Scientist: The target is the cysteine-rich CPCC domain-containing protein from Deinococcus.

Target sequence: MTEEEKRACRVCGLLDPPPYFPYGEDGFSWDFDICDCCGVMHGYEDITVEGARAYRQQWLAAGGVWQHPSSQPPPEQWDLQQQLSHIPTPFK

Starting minibinder: GYRLVMRSDDGVRTVDLSDASLEQAVRIFVQVVRSGDYRAARVEDDEGIPLYARNSNGEIYNLAARGNPNHRPPPISLDEAEAEADRLLAQ

Predicted structure:
Amino acid sequence: MTEEEKRACRVCGLLDPPPYFPYGEDGFSWDFDICDCCGVMHGYEDITVEGARAYRQQWLAAGGVWQHPSSQPPPEQWDLQQQLSHIPTPFK
Amino acid sequence: GYRLVMRSDDGVRTVDLSDASLEQAVRIFVQVVRSGDYRAARVEDDEGIPLYARNSNGEIYNLAARGNPNHRPPPISLDEAEAEADRLLAQ
Repeated sequence: MTEEEKRACRVCGLLDPPPYFPYGEDGFSWDFDICDCCGVMHGYEDITVEGARAYRQQWLAAGGVWQHPSSQPPPEQWDLQQQLSHIPTPFK
Repeated sequence: GYRLVMRSDDGVRTVDLSDASLEQAVRIFVQVVRSGDYRAARVEDDEGIPLYARNSNGEIYNLAARGNPNHRPPPISLDEAEAEADRLLAQ
């Protein structure tokens, strides 16, 4: 995985500023934090590819809405499709 | 056996709890969380399945009781985690 892929939420592709790695630098040291965009808990629903995809499908079916804007507001030019492009390839 | 994984600004520390019961592992987890020394912590079984976790926002979860993989359990308090350890000891 690239450095950018290590920063990405495996469900929605949200990239927090470095040096934050939601799954650790090794990809297996997740922090169980709640993603502000999609609401997934890193290391719970997204521990498998199948789990990440299932959570994403449900979140998108509900409208793909930014879940925790008070904790982290969406960028002014937020583009859902652009953000989804950051999802690491194995998790797409 | 169990493992305790702790994450801080300095990296990840793993402690082998192979000789501990689940009750003992949960009590150690509670003490680690109460210390305030770590951003996140978890207890895993020897297959790597997370059983208890504390995230960087201070929320604590008992993840062993996965009934619905799309519906995470609500967070618990440290007192609730200790009560579970008391219950495990009584078994």

Every structure and effect here is computationally predicted, not measured.

Where does the binder's N70P variant stand against the starting design?

Colleague: Ahead in predicted binding, so it becomes the working design. The starting binder has no reliable placement, whereas this one docks with its loop residue Pro70 grazing target Glu45. Proline may help by stiffening the loop.

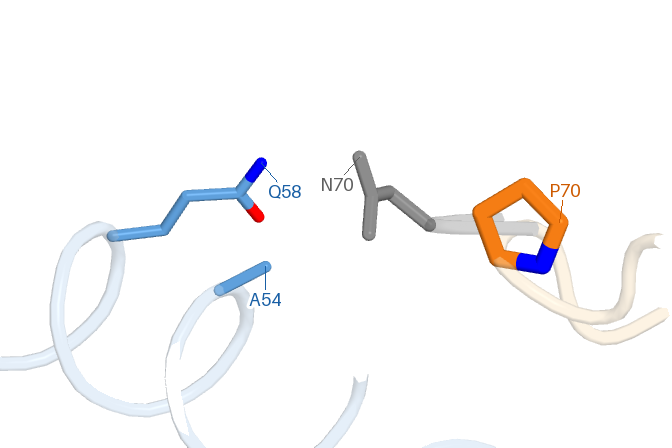
N70P near target Ala54 and Gln58, with the old side chain gray, the new one orange and target residues blue. The close-ups each come from a single predicted structure, whose polar contacts are dashed; the text counts only contacts that most of the models share.

Scientist: Is R7N/N55A/R72H beneficial, detrimental or neutral?

Colleague: Predicted to be detrimental, and the docking becomes uncertain. Beforehand, binder Arg7 and Arg72 form salt bridges with target Asp31 and Glu45 respectively, and binder Asn55 hydrogen-bonds to the target's Phe32 backbone. Any of these swaps could be responsible.

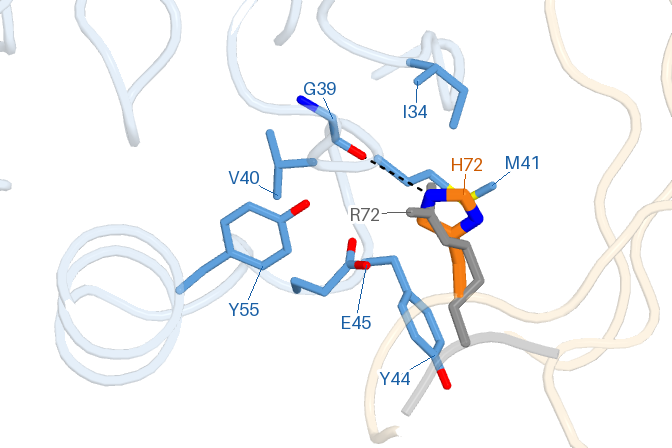
R72H with target Gly39, Met41, Tyr44 and Glu45.

Scientist: What happens to binding with N57H/P69L/P70N?

Colleague: It is expected to fall sharply, with no dependable placement. The replaced loop residues only brush target Asp33, Tyr44 and Glu45, so removing the prolines may cost loop shape more than contact.

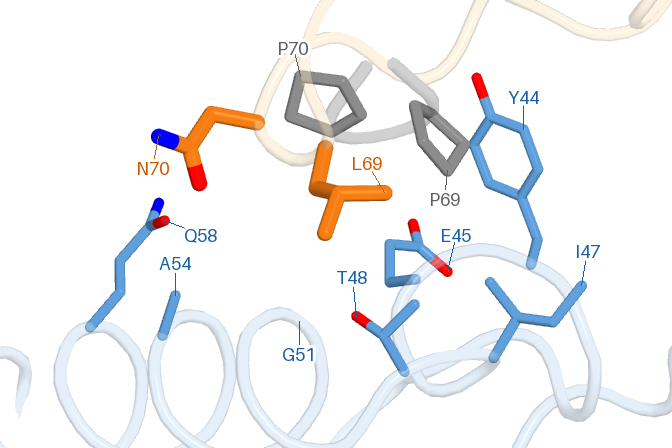
P69L/P70N near target Tyr44, Glu45 and Ile47.

Scientist: What is the net effect of V32A/R39H/R42H?

Colleague: A large predicted gain, and all three swaps enter the working design. On a binder strand, His42 trades arginine's hydrogen bond to the target's Trp30 backbone for packing against that residue, and still meets target Phe32. A flat ring plausibly suits this aromatic patch. Binder His39 skims target Tyr20, while helix position 32 stays out of steady contact. Binder Arg7 also loses its salt bridge and gains a bond to the target's Phe21 backbone. No single swap can take the credit.

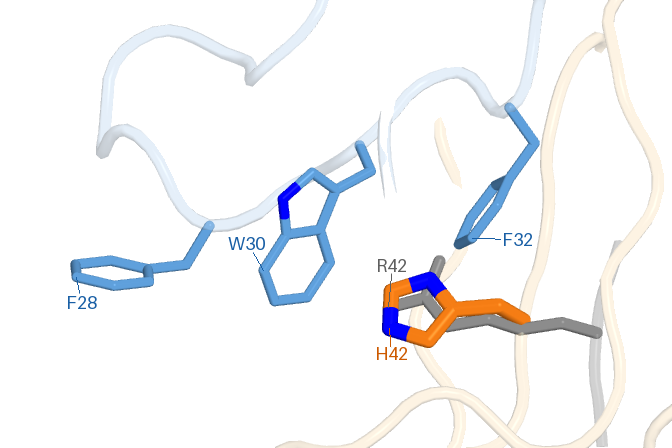
R42H with target Phe28, Trp30 and Phe32.

Scientist: Where does H39R/H71N/I76E stand against the working design?

Colleague: Far behind, as modelled. Binder position 39 loses its light touch on target Tyr20, and position 71 its backbone hydrogen bond to target Tyr44. Binder position 76 makes no lasting contact either way.

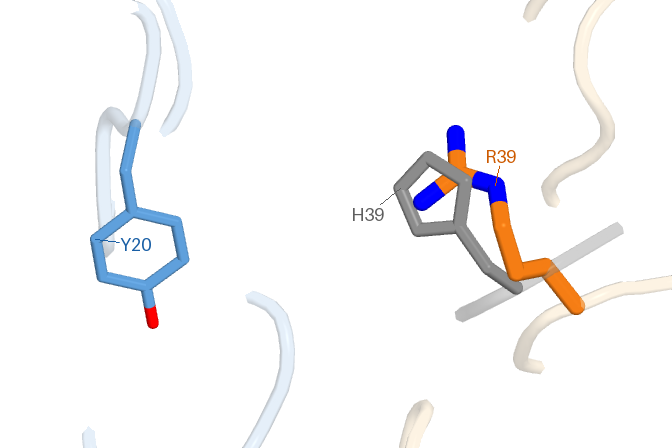
H39R beside target Tyr20.

Scientist: Which label fits V12I/G48A/R66K?

Colleague: Strongly detrimental in the prediction. Binder Arg66 lies against target Tyr44 and bonds to its backbone; lysine does neither. Binder Ile12 only skims target Ser29, where valine sits snugly, and binder positions 42, 48 and 50 lose contact with target Trp30.

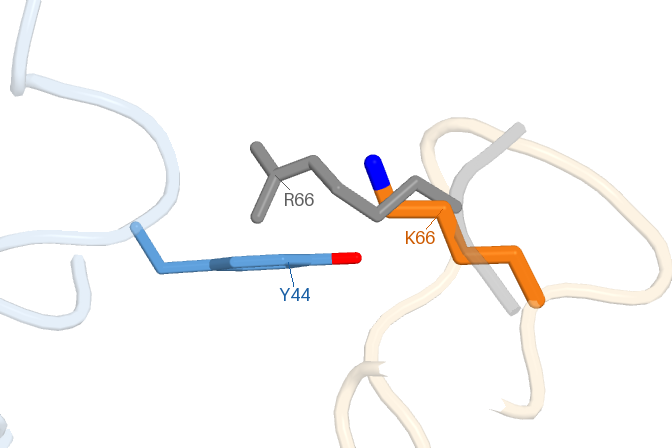
R66K beside target Tyr44, with the old binder laid onto the new pose.

Scientist: What does S56T do to binding?

Colleague: Predicted binding goes up, and Thr56 joins the working design. This loop residue keeps serine's backbone and side-chain hydrogen bonds to target Asp33 and now also nestles against it. The extra methyl probably adds contact without sacrificing the hydroxyl.

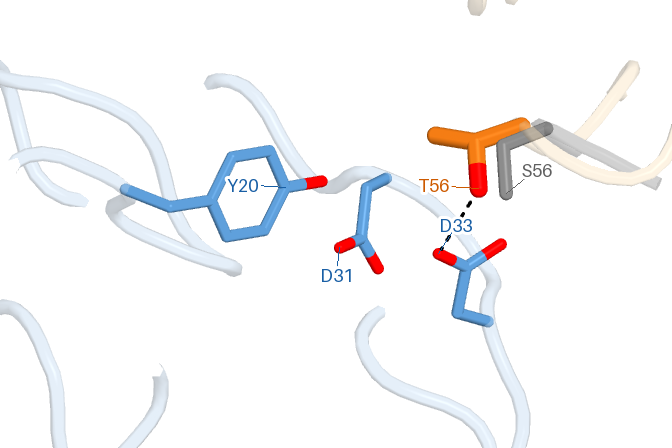
S56T with target Tyr20, Asp31 and Asp33.

Scientist: What is the net result of N55H?

Colleague: A large computed loss, with no convincing docking. The binder's strand residue Asn55 bonds to the target's Phe32 backbone and fits against target Phe32 and Asp33. A bulkier ring may be unable to reproduce that geometry.

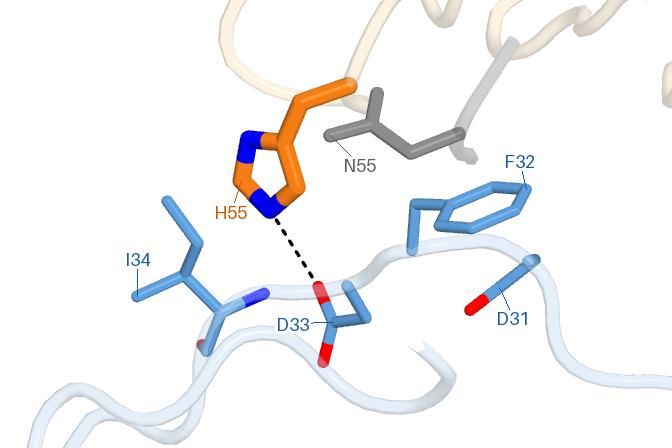
N55H with target Asp31, Phe32, Asp33 and Ile34.

Scientist: How does V12N/H42E/H71N compare with the working design?

Colleague: It is predicted to trail far behind. Binder Asn12 hydrogen-bonds to target Ser29 in place of valine's packing, and binder Arg7 loses its bond to target Pro22. Yet binder positions 42 and 71 keep their partners, so the contacts explain the size of the drop poorly.

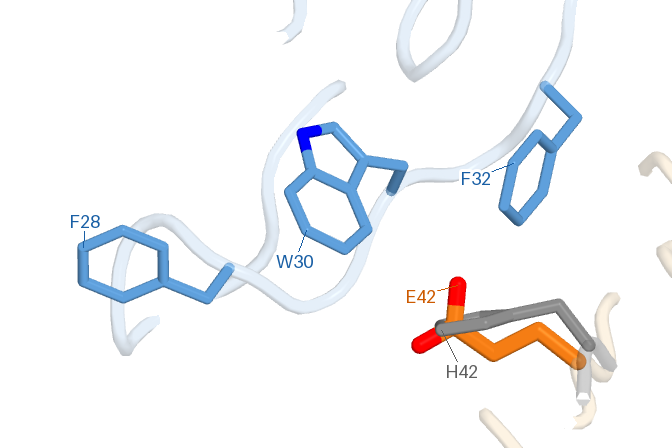
H42E with target Phe28, Trp30 and Phe32.

Scientist: Is R7Y helpful, harmful or neutral?

Colleague: Very harmful to modelled binding. From the binder's first strand, Arg7 hydrogen-bonds to the backbone of target Phe21, Pro22 and Ser29. Tyrosine rests on target Ser29 and bonds to the Trp30 backbone instead. Its hydroxyl probably cannot replace arginine's spread of donors.

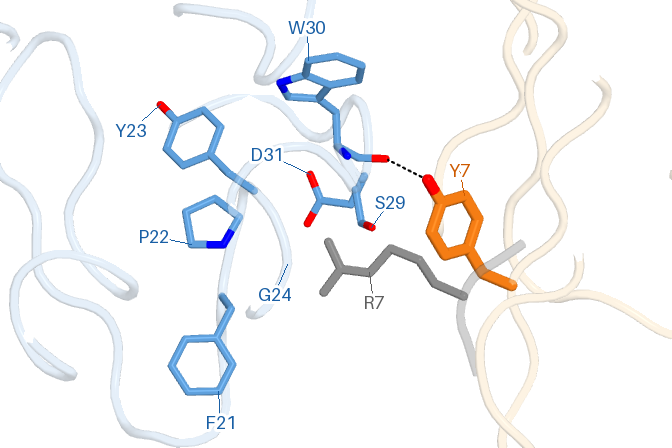
R7Y with target Phe21, Pro22, Ser29 and Trp30.

Scientist: And what happens with R7V?

Colleague: Binding is predicted to drop steeply. Val7 makes no sustained target contact, and binder Val12 leaves target Ser29. Like tyrosine, valine lacks the guanidinium group this target loop appears to favor.

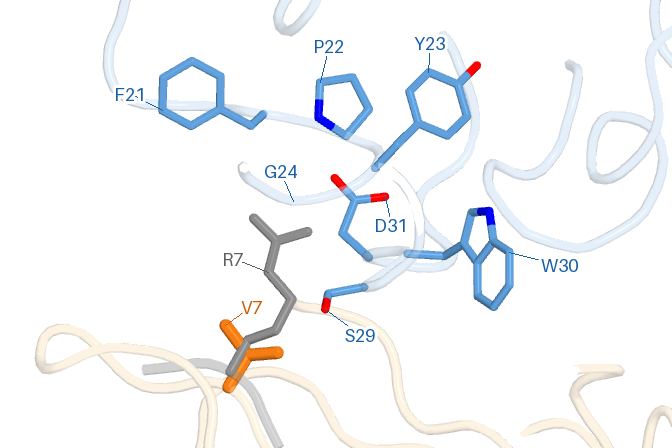
R7V with target Phe21, Pro22 and Ser29.

Scientist: What is the overall effect of P50K?

Colleague: A large predicted loss. The binder's loop residue Pro50 sits against target Trp30, Phe32 and Ile47; lysine keeps only the aromatics. Binder Arg7 also exchanges its bonds to the target backbone for a salt bridge with target Asp31. A compact, nonpolar residue seems better suited to this greasy patch.

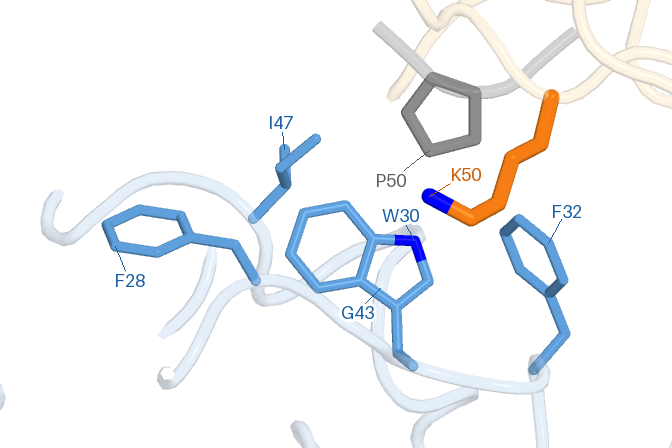
P50K with target Trp30, Phe32 and Ile47.

Scientist: Where does R66Q stand?

Colleague: Far behind the working design in predicted binding. This binder loop position still leans on target Tyr44, but glutamine bonds to its side chain rather than its backbone. The backbone bond or the positive charge may matter, though the contact change is modest for such a loss.

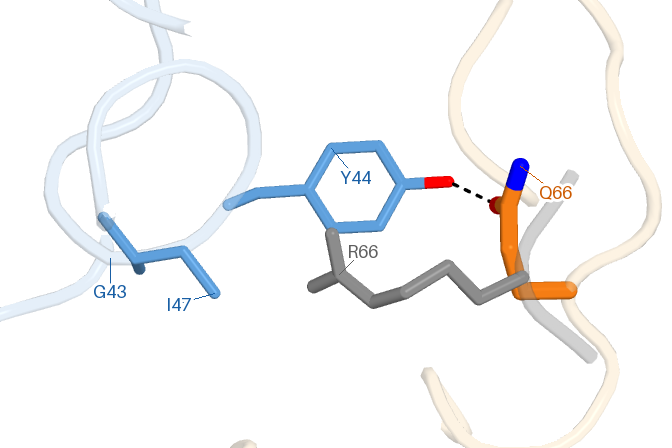
R66Q with target Gly43, Tyr44 and Ile47.

Scientist: How would you label R72A?

Colleague: Strongly detrimental, as computed. The binder's loop residue Arg72 lies across target Ile34, Met41 and Tyr44, bonds to the target's Gly39 backbone and pairs with its Glu45. With alanine the binder docks differently, placing Ala72 against target Tyr44 and Ile47. Its backbone bond to that tyrosine apparently cannot compensate.

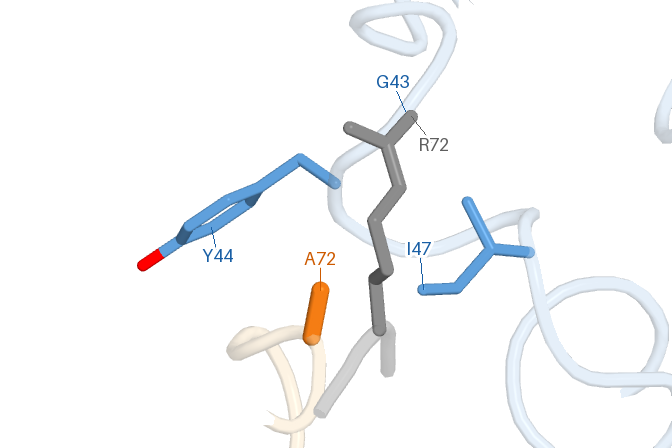
R72A with target Gly43, Tyr44 and Ile47, with the old binder laid onto the new pose.

Scientist: What becomes of binding with V30I/H42R/P70D?

Colleague: It is expected to fall a long way. Binder Asp70 loses proline's contacts with target Tyr44 and Glu45, perhaps repelled by the latter. Binder Arg42 keeps the aromatic contacts and bonds to the target's Phe28 backbone, while helix position 30 has no steady partner. Binder Arg7, Val12 and Pro50 also lose contacts, and the swaps' shares cannot be separated.

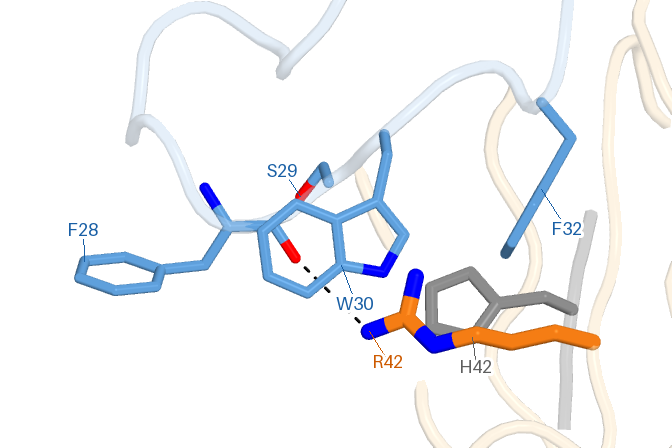
H42R with target Phe28, Trp30 and Phe32.

Scientist: What is the net change with R72I?

Colleague: A large loss in modelled binding. Isoleucine retains contact with target Met41 and Tyr44, but not Ile34, and forms neither arginine's hydrogen bond nor its salt bridge. Hydrophobic contact alone seems insufficient here.

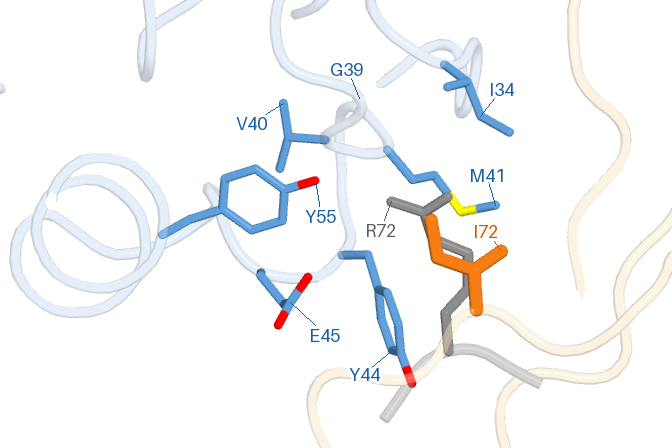
R72I with target Ile34, Gly39, Met41, Tyr44 and Glu45.

Scientist: How does L63P stand beside the working design?

Colleague: Far behind, by prediction. The binder's loop residue Leu63 spans target Phe32, Met41 and Tyr44, whereas proline reaches only the tyrosine. Binder Arg66 also loses its bond there, suggesting that proline both underfills the site and reshapes the loop.

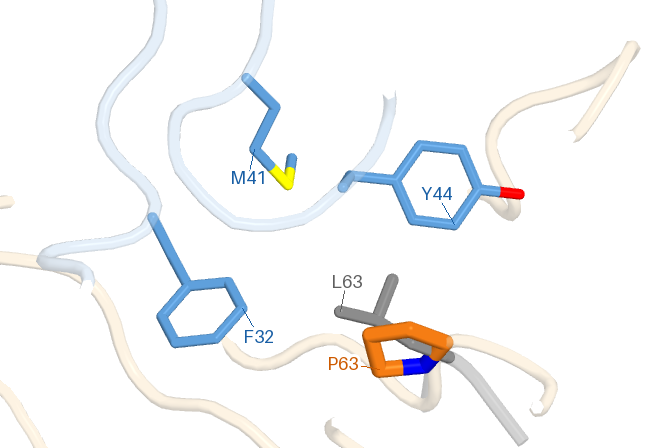
L63P with target Phe32, Met41 and Tyr44.

Scientist: Is R72Y beneficial, detrimental or neutral?

Colleague: Predicted to be highly detrimental, leaving no trustworthy placement. Like alanine and isoleucine, tyrosine offers no positive charge to target Glu45, and its rigid ring may fit poorly where arginine threads toward target Gly39.

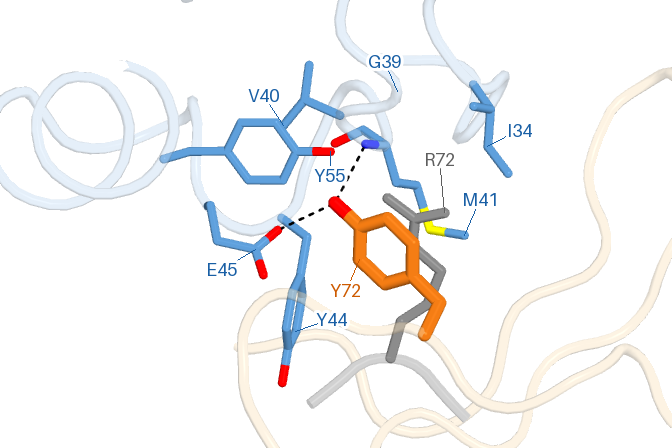
R72Y with target Gly39, Met41, Tyr44 and Glu45.

Scientist: Which design is best overall?

Colleague: The one carrying V32A/R39H/R42H/S56T/N70P, which has a confidently modelled interface and far better predicted binding than the start.

Final sequence: GYRLVMRSDDGVRTVDLSDASLEQAVRIFVQAVRSGDYHAAHVEDDEGIPLYARNTNGEIYNLAARGNPPHRPPPISLDEAEAEADRLLAQ

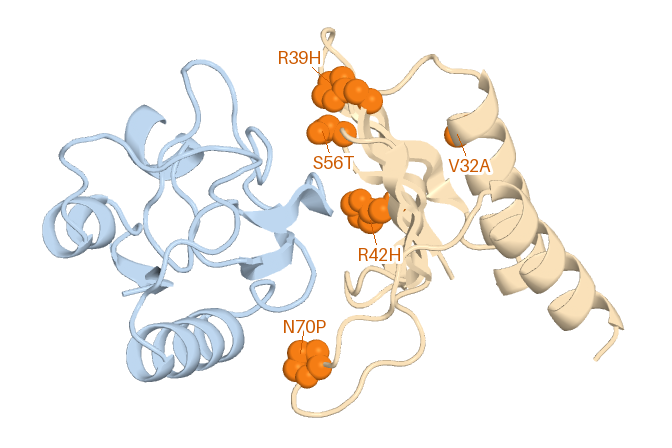
The final complex, with the target pale blue, the binder pale orange and side chains that differ from the start as orange spheres.

Scientist: So what does this target want from a binder?

Colleague: The predictions favor hydrogen bonds to its exposed backbone alongside close packing on its nonpolar residues. On the binder, that means arginine at 7 for the target's Phe21, Pro22 and Ser29 backbone, at 66 for target Tyr44, and at 72 for target Gly39, Glu45 and the hydrophobic surface beside them. Small polar side chains, binder Asn55 and Thr56, suit target Phe32 and Asp33.

Binder Pro50 and Leu63 supply nonpolar cover around target Trp30, Phe32, Met41 and Tyr44. Proline is also favored at binder position 70, and histidine appears to suit 42, though that evidence comes only from combined swaps.

The predictions argue against replacing those arginines, putting a bulky ring at binder position 55, introducing lysine at 50 or using proline at 63.